# A nanobody against a Tai4 family immunity protein

The target is a Tai4 family protein from Vibrionaceae, one of the immunity proteins that protect bacteria from amidases delivered by the type VI secretion system. The binder, a 125-residue nanobody, meets a helical surface that mixes hydrophobic and charged side chains.

Target sequence: MEIRRLVGSIGITLCSLSATASPLSTQSDEQLFKNFALASCIATYYKGSDVAKDAITAMQGYREFSELPLESFFEVSYLLEKDDMASYKSKNGSIIELAYCVDFSNSDGVKKLYAKAKSEL

Starting nanobody: QVQLVESGGGSVQAGGSLRLSCAASGQTSNILVWGWFRQAPGKEREGVAALWVQFGMTYYADSVKGRFTVSLDNAKNTVYLQMNSLKPEDTALYYCAARGRYTEVEKLRDLFQYWGQGTQVTVSA

Structure prediction before any mutation:
Amino acid sequence: MEIRRLVGSIGITLCSLSATASPLSTQSDEQLFKNFALASCIATYYKGSDVAKDAITAMQGYREFSELPLESFFEVSYLLEKDDMASYKSKNGSIIELAYCVDFSNSDGVKKLYAKAKSEL
Amino acid sequence: QVQLVESGGGSVQAGGSLRLSCAASGQTSNILVWGWFRQAPGKEREGVAALWVQFGMTYYADSVKGRFTVSLDNAKNTVYLQMNSLKPEDTALYYCAARGRYTEVEKLRDLFQYWGQGTQVTVSA
Repeated sequence: MEIRRLVGSIGITLCSLSATASPLSTQSDEQLFKNFALASCIATYYKGSDVAKDAITAMQGYREFSELPLESFFEVSYLLEKDDMASYKSKNGSIIELAYCVDFSNSDGVKKLYAKAKSEL
Repeated sequence: QVQLVESGGGSVQAGGSLRLSCAASGQTSNILVWGWFRQAPGKEREGVAALWVQFGMTYYADSVKGRFTVSLDNAKNTVYLQMNSLKPEDTALYYCAARGRYTEVEKLRDLFQYWGQGTQVTVSA
């Protein structure tokens, strides 16, 4: 009696599976771009580390989910090479790469590059 | 200044493979980004693939993703485009391009400053 109805219920259960949206798909292009800049800086100054490898993977994600021109992401590397870390030295003269990278991602240079990319859409 | 010379173009049947090469000479340590572009008759030039030298990151147009592979021999200053499973729609003049490390760019659409003369790829049905 009840077994034949249960077979139909099992088929319906498979229709309830849904994919979870990626956290990156809900970020704005501006947030994705700032995060790309942060990851680029980490990949540069922590080169050879596991976190740098992870940062390179993150860069790919931030770029892939963005609608900004691809060229804007290429220019983050140019901007990073022109910037100056000298002011981020500790008392013993060591560079504080993490502090620099966080500030780089929020820098006027990154903001201006983002604005340039938006204007060329 | 950088000079780019492409090679490896030719004619193949659909499903075939070709490997393009682009050798750079001059101030080649200044290359930040390598690009491959193509232009089919009657169409605008389009980006096909790109490679960030610093990170080894790659980009591919959706139309070639999974079929084309860009790679760099940095010691030889040569970038390659391996093209597999070629289709008639891939028929075009293929250009190598580069973005210089120290050149400021006013417009992002003009990012690539150095261009080769192109190599013809023809894919017959």

Both chains are numbered sequentially, so nanobody positions follow no antibody numbering scheme. All structures and binding effects here are computed predictions, not measurements.

At the start, the nanobody's CDR1 touches target F74 and Y78, CDR2 covers the patch around target M59 and F74, and CDR3 reaches target E75, E81, K116 and E120. Each variant carries one nanobody substitution and is compared with the current lead, initially the starting design.

## Around target F74 and Y78

The first variant is F112->Y, at a CDR3 residue resting on target F74. The modelled interface improves, and this becomes the current lead. The tyrosine only grazes target E71 and F74, while nanobody E104 gains a hydrogen bond to target Y78, so the benefit may come indirectly from how the loop settles.

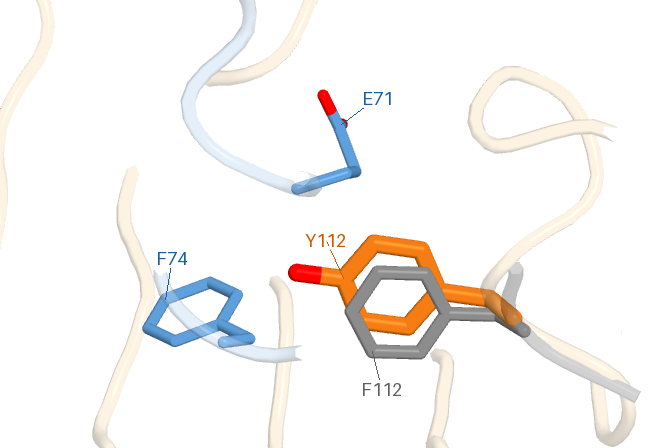
F112->Y near target E71 and F74, with the old side chain gray, the new one orange and target residues blue. In every panel, a dashed line is a polar contact in that particular model; the discussion ignores those that don't recur across predictions.

In CDR1, L32->M replaces a leucine that has no consistent target contact in the current lead. The ranking is essentially unchanged, and the leucine stays. Methionine reaches target Y78, but the added contact brings no evident advantage.

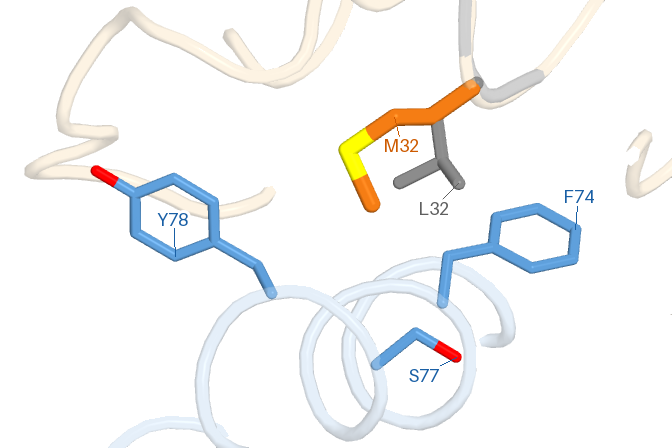
L32->M beside target F74, S77 and Y78.

## The M59 patch and the acidic residues

F55->L alters a CDR2 ring lying against target A43, I56 and M59. The variant ranks far lower and cannot be placed reliably on the target. Leucine is hydrophobic too, so the patch probably needs the size or flat face of the ring.

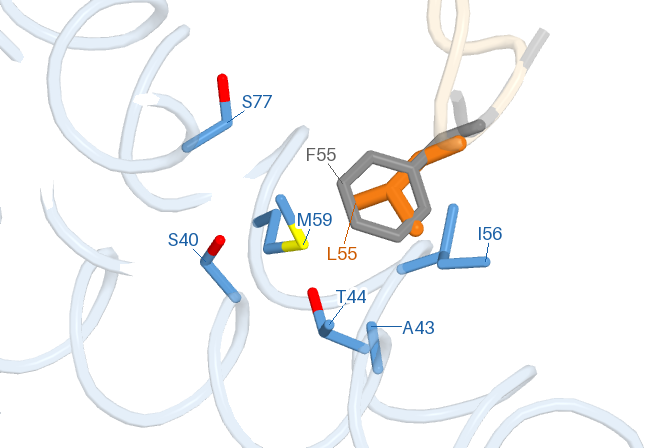
F55->L among target S40, A43, T44, I56, M59 and S77.

CDR3 arginine 101 lies along target E81 and forms a salt bridge with it. With R101->I, the modelled interface deteriorates. Isoleucine finds no lasting partner, and nanobody E104 loses its bond to target Y78. A short, uncharged side chain seems a poor match for the glutamate.

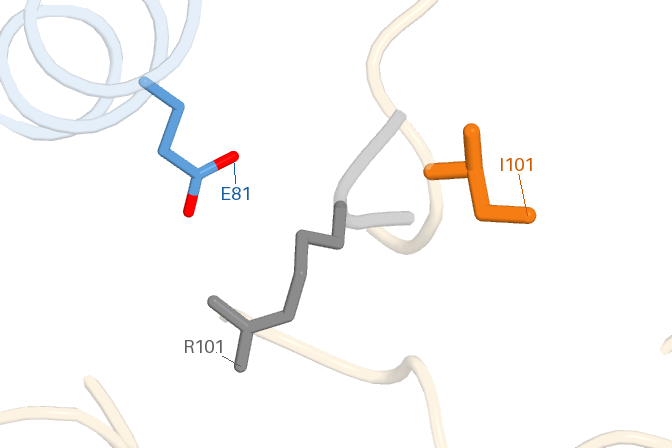
R101->I opposite target E81.

M57->L changes the CDR2 residue touching target I56, M59 and Q60. It is predicted to be tolerated, ranking about level, and is not carried forward. Leucine keeps the same partners, presumably because it resembles methionine in bulk and hydrophobicity.

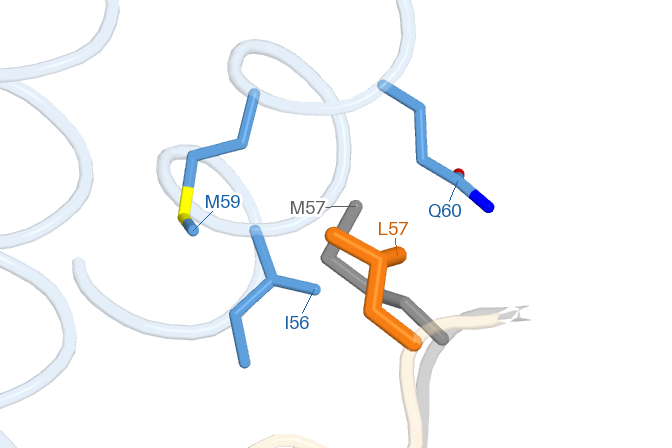
M57->L against target I56, M59 and Q60.

Nanobody L111, in CDR3, sits against target E71, F74 and E75. The L111->H variant ranks lower. Histidine keeps E71 and forms a hydrogen bond to target E120, but leaves F74 and E75, while nanobody L108 loses target E71 and S72. The polar bond apparently does not repay the lost packing.

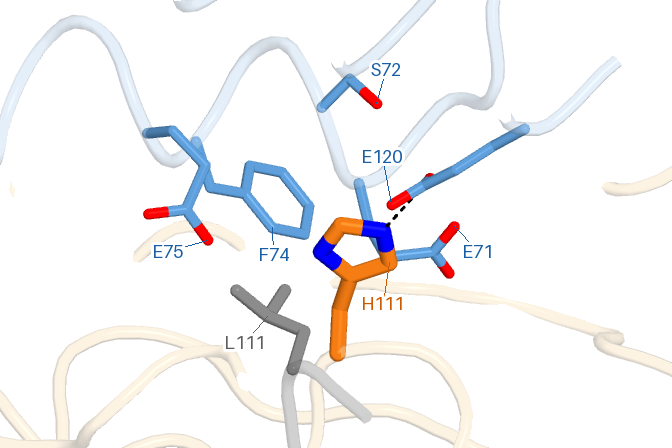
L111->H with target E71, S72, F74, E75 and E120.

## The CDR2 and CDR3 faces

Y59->P replaces a CDR2 tyrosine that spans target R63, L70 and F74. This is predicted to be severely damaging, and no trustworthy binding arrangement emerges. Proline removes the ring and also constrains the backbone, so either effect could be responsible.

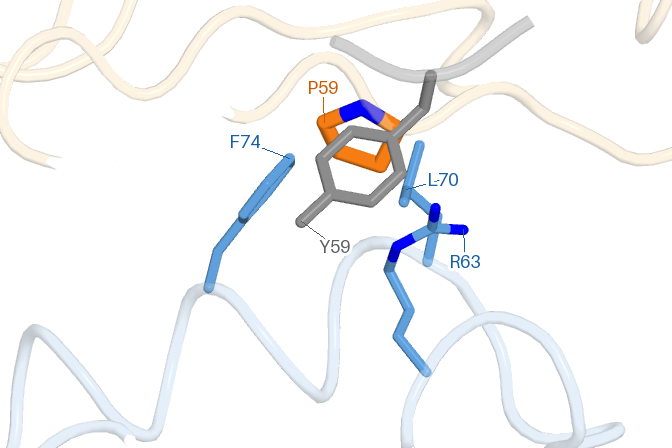
Y59->P near target R63, L70 and F74.

In CDR3, R99 forms a salt bridge with target E75 and leans on target Y78. R99->N makes the modelled interface deteriorate. Asparagine hydrogen bonds to Y78 but cannot keep the salt bridge, and the one between nanobody R101 and target E81 disappears too. The arginine may help position the loop as well as supplying charge.

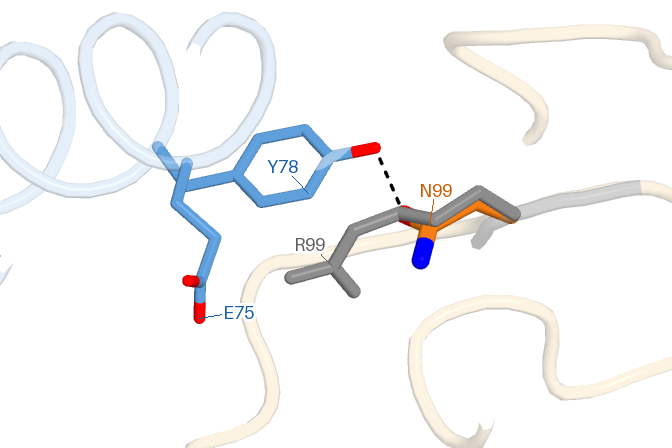
R99->N beside target E75 and Y78.

W52->L shrinks a CDR2 residue that touches target F36, M59, F73, F74 and S77. The substitution is predicted to be advantageous and joins F112->Y in the current lead. Leucine retains only F74 and S77, so added contact cannot explain the gain. Perhaps the smaller side chain lets its neighbors seat more comfortably.

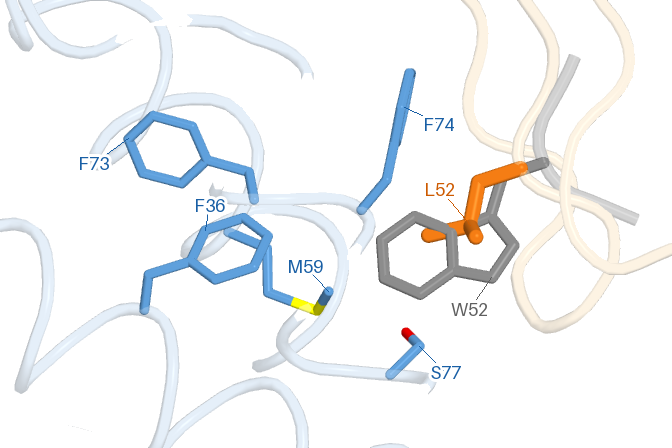
W52->L with target F36, M59, F73, F74 and S77.

Nearby, M57->F puts a ring where methionine meets target I56, M59 and Q60. It ranks much lower. The partners are unchanged and offer no explanation. Since leucine is tolerated here, albeit in the earlier lead, the site may suit an aliphatic chain better than a bulky, rigid ring.

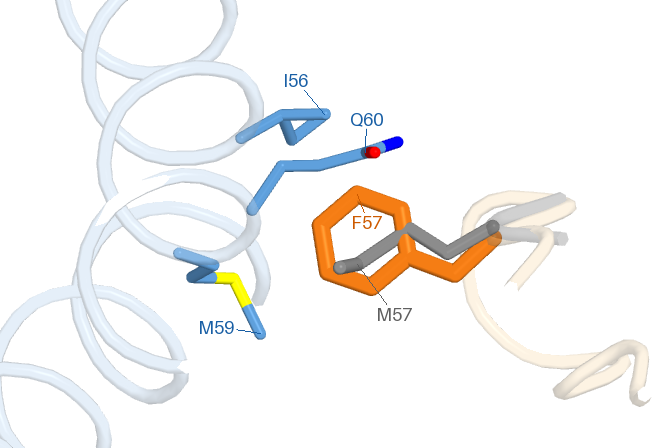
M57->F against target I56, M59 and Q60.

## The E71 to E81 stretch

L32->M is now tested in the lead containing L52, where nanobody L32 does touch target Y78. This time the modelled interface deteriorates sharply. Methionine keeps Y78, while the backbone hydrogen bond from nanobody R109 to target E120 is lost. These contacts hardly explain so large a drop, but the contrast with the earlier result suggests that tolerance here depends on the surrounding residues.

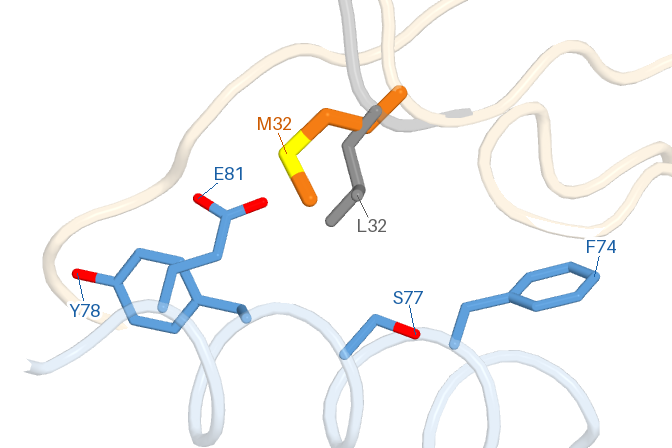
L32->M with target F74, S77, Y78 and E81.

R101->S puts a small polar residue in place of the arginine paired with target E81. The variant is predicted to be highly damaging. Serine only brushes target Y78. The backbone of nanobody R99 and G100 gains hydrogen bonds to Y78, but CDR3 loses contacts with target E71, F74 and E120. Together with the isoleucine result, this suggests that the long, charged side chain anchors the loop.

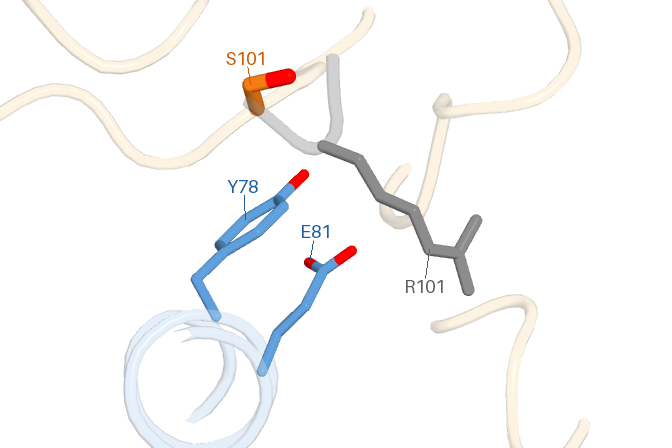
R101->S near target Y78 and E81.

L111->F enlarges the residue lying against target E71, F74 and E75. Its ranking matches the current lead's closely, and leucine is retained. Phenylalanine keeps the same partners, and CDR3 gains packing elsewhere, but nanobody R99 loses target E75 and Y78. Gains and losses may cancel. Compared with histidine, a nonpolar side chain seems better suited here.

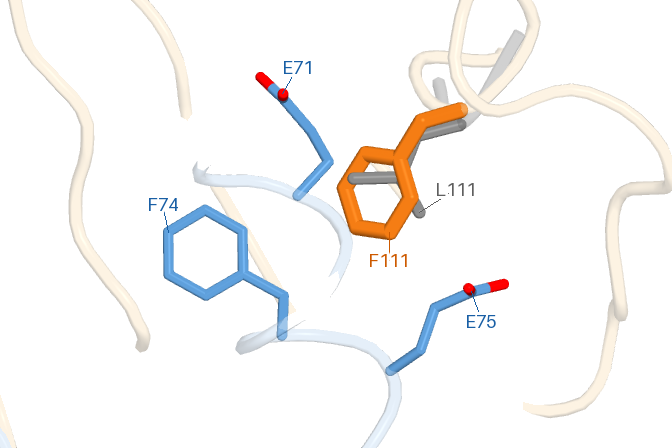
L111->F against target E71, F74 and E75.

Nanobody Y112 makes only glancing contact with target F74. With Y112->K, the design ranks far lower and has no dependable docked position. So light a contact does not account for this, and the ring may instead support the fold of CDR3.

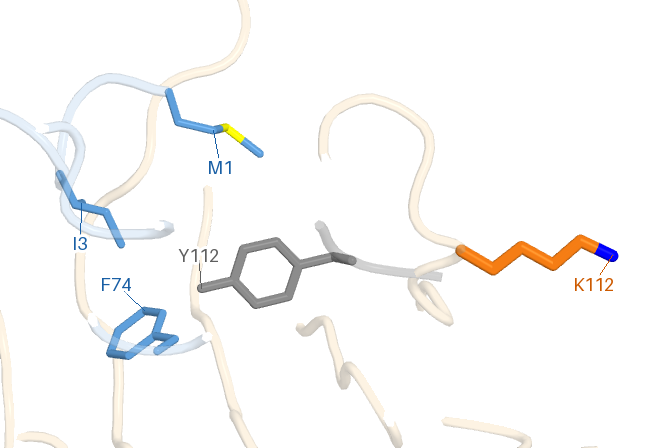
Y112->K laid onto the current lead's pose, with target M1, I3 and F74.

Y112->R offers a different positive side chain at the same spot beside target F74. The modelled interface deteriorates severely, again leaving the placement uncertain. Both results fit a need for an uncharged aromatic residue, although they cannot separate losing the ring from adding charge.

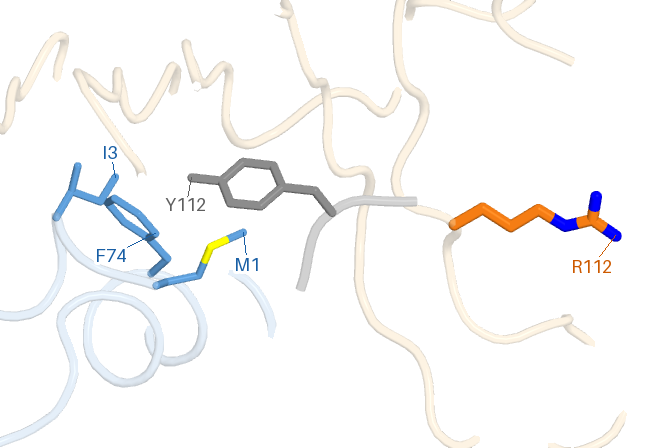
Y112->R laid onto the current lead's pose, with target M1, I3 and F74.

L32->Q makes the CDR1 contact with target Y78 more polar. It ranks lower. Glutamine still touches Y78, and nanobody G100 and Y102 now engage it too, but the salt bridge from nanobody R101 to target E81 is lost. Leucine's shape may help keep the neighboring CDR3 in register.

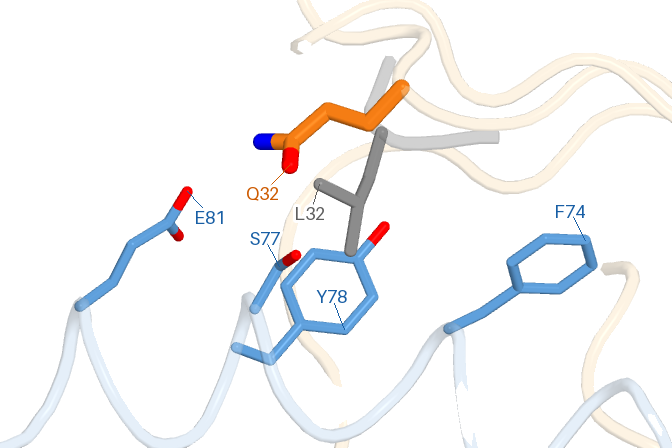
L32->Q with target F74, S77, Y78 and E81.

## Beside target K116

E106->K reverses the charge of a CDR3 residue that has a backbone hydrogen bond to target K116. The variant ranks higher and becomes the current lead. Lysine merely skims target K116 and E120, the hydrogen bond is gone, and nanobody L111 loses target F74. The contacts do not explain the gain. Positive charge might suit E120 and the other nearby target glutamates, despite the neighboring K116.

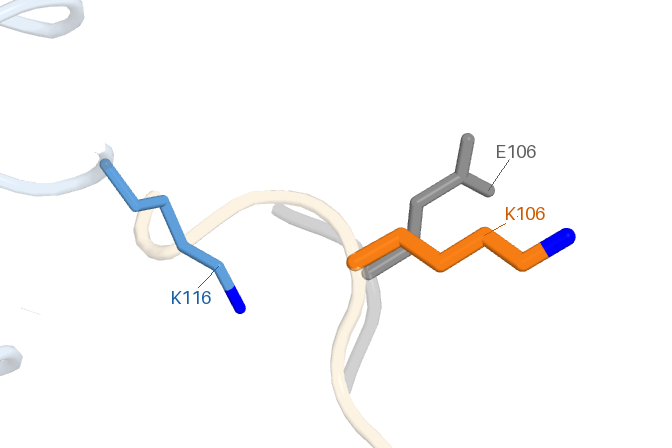
E106->K beside target K116.

## What this target wants

The best design combines W52->L + E106->K + F112->Y. It ranks far higher than the start, and its interface is predicted with confidence.

Final nanobody: QVQLVESGGGSVQAGGSLRLSCAASGQTSNILVWGWFRQAPGKEREGVAALLVQFGMTYYADSVKGRFTVSLDNAKNTVYLQMNSLKPEDTALYYCAARGRYTEVKKLRDLYQYWGQGTQVTVSA

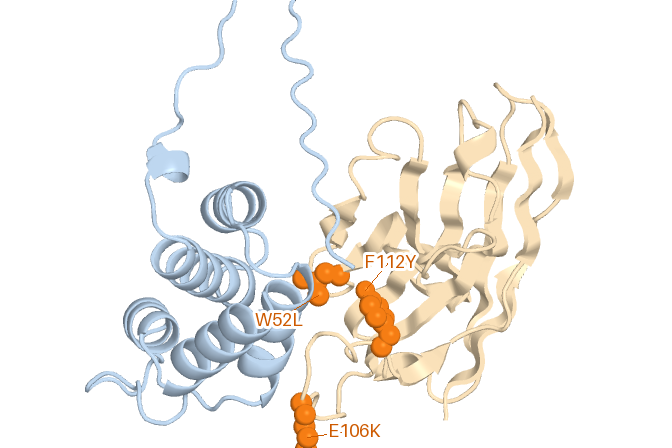
The final complex, with the target pale blue, the nanobody pale orange and side chains that differ from the start as orange spheres.

The predictions favor hydrophobic cover over the target's M59 patch and F74. On the nanobody, that means keeping F55 and Y59, with an aliphatic residue at 57 and leucine rather than tryptophan at 52. Leucine is the safest choice at 32, against target Y78, while 111 accepts leucine or phenylalanine.

They also favor nanobody R99 and R101 opposite target E75 and E81, tyrosine at 112 and lysine at 106. Nanobody V105, L108 and R109 form backbone hydrogen bonds to target K116 or E120, though no variant tests them.

The changes to avoid, by these predictions, are removing either salt-bridging arginine or introducing leucine at 55, phenylalanine at 57, proline at 59, histidine at 111 or positive charge at 112. Glutamine at 32 is also disfavored, as is methionine there once 52 is leucine.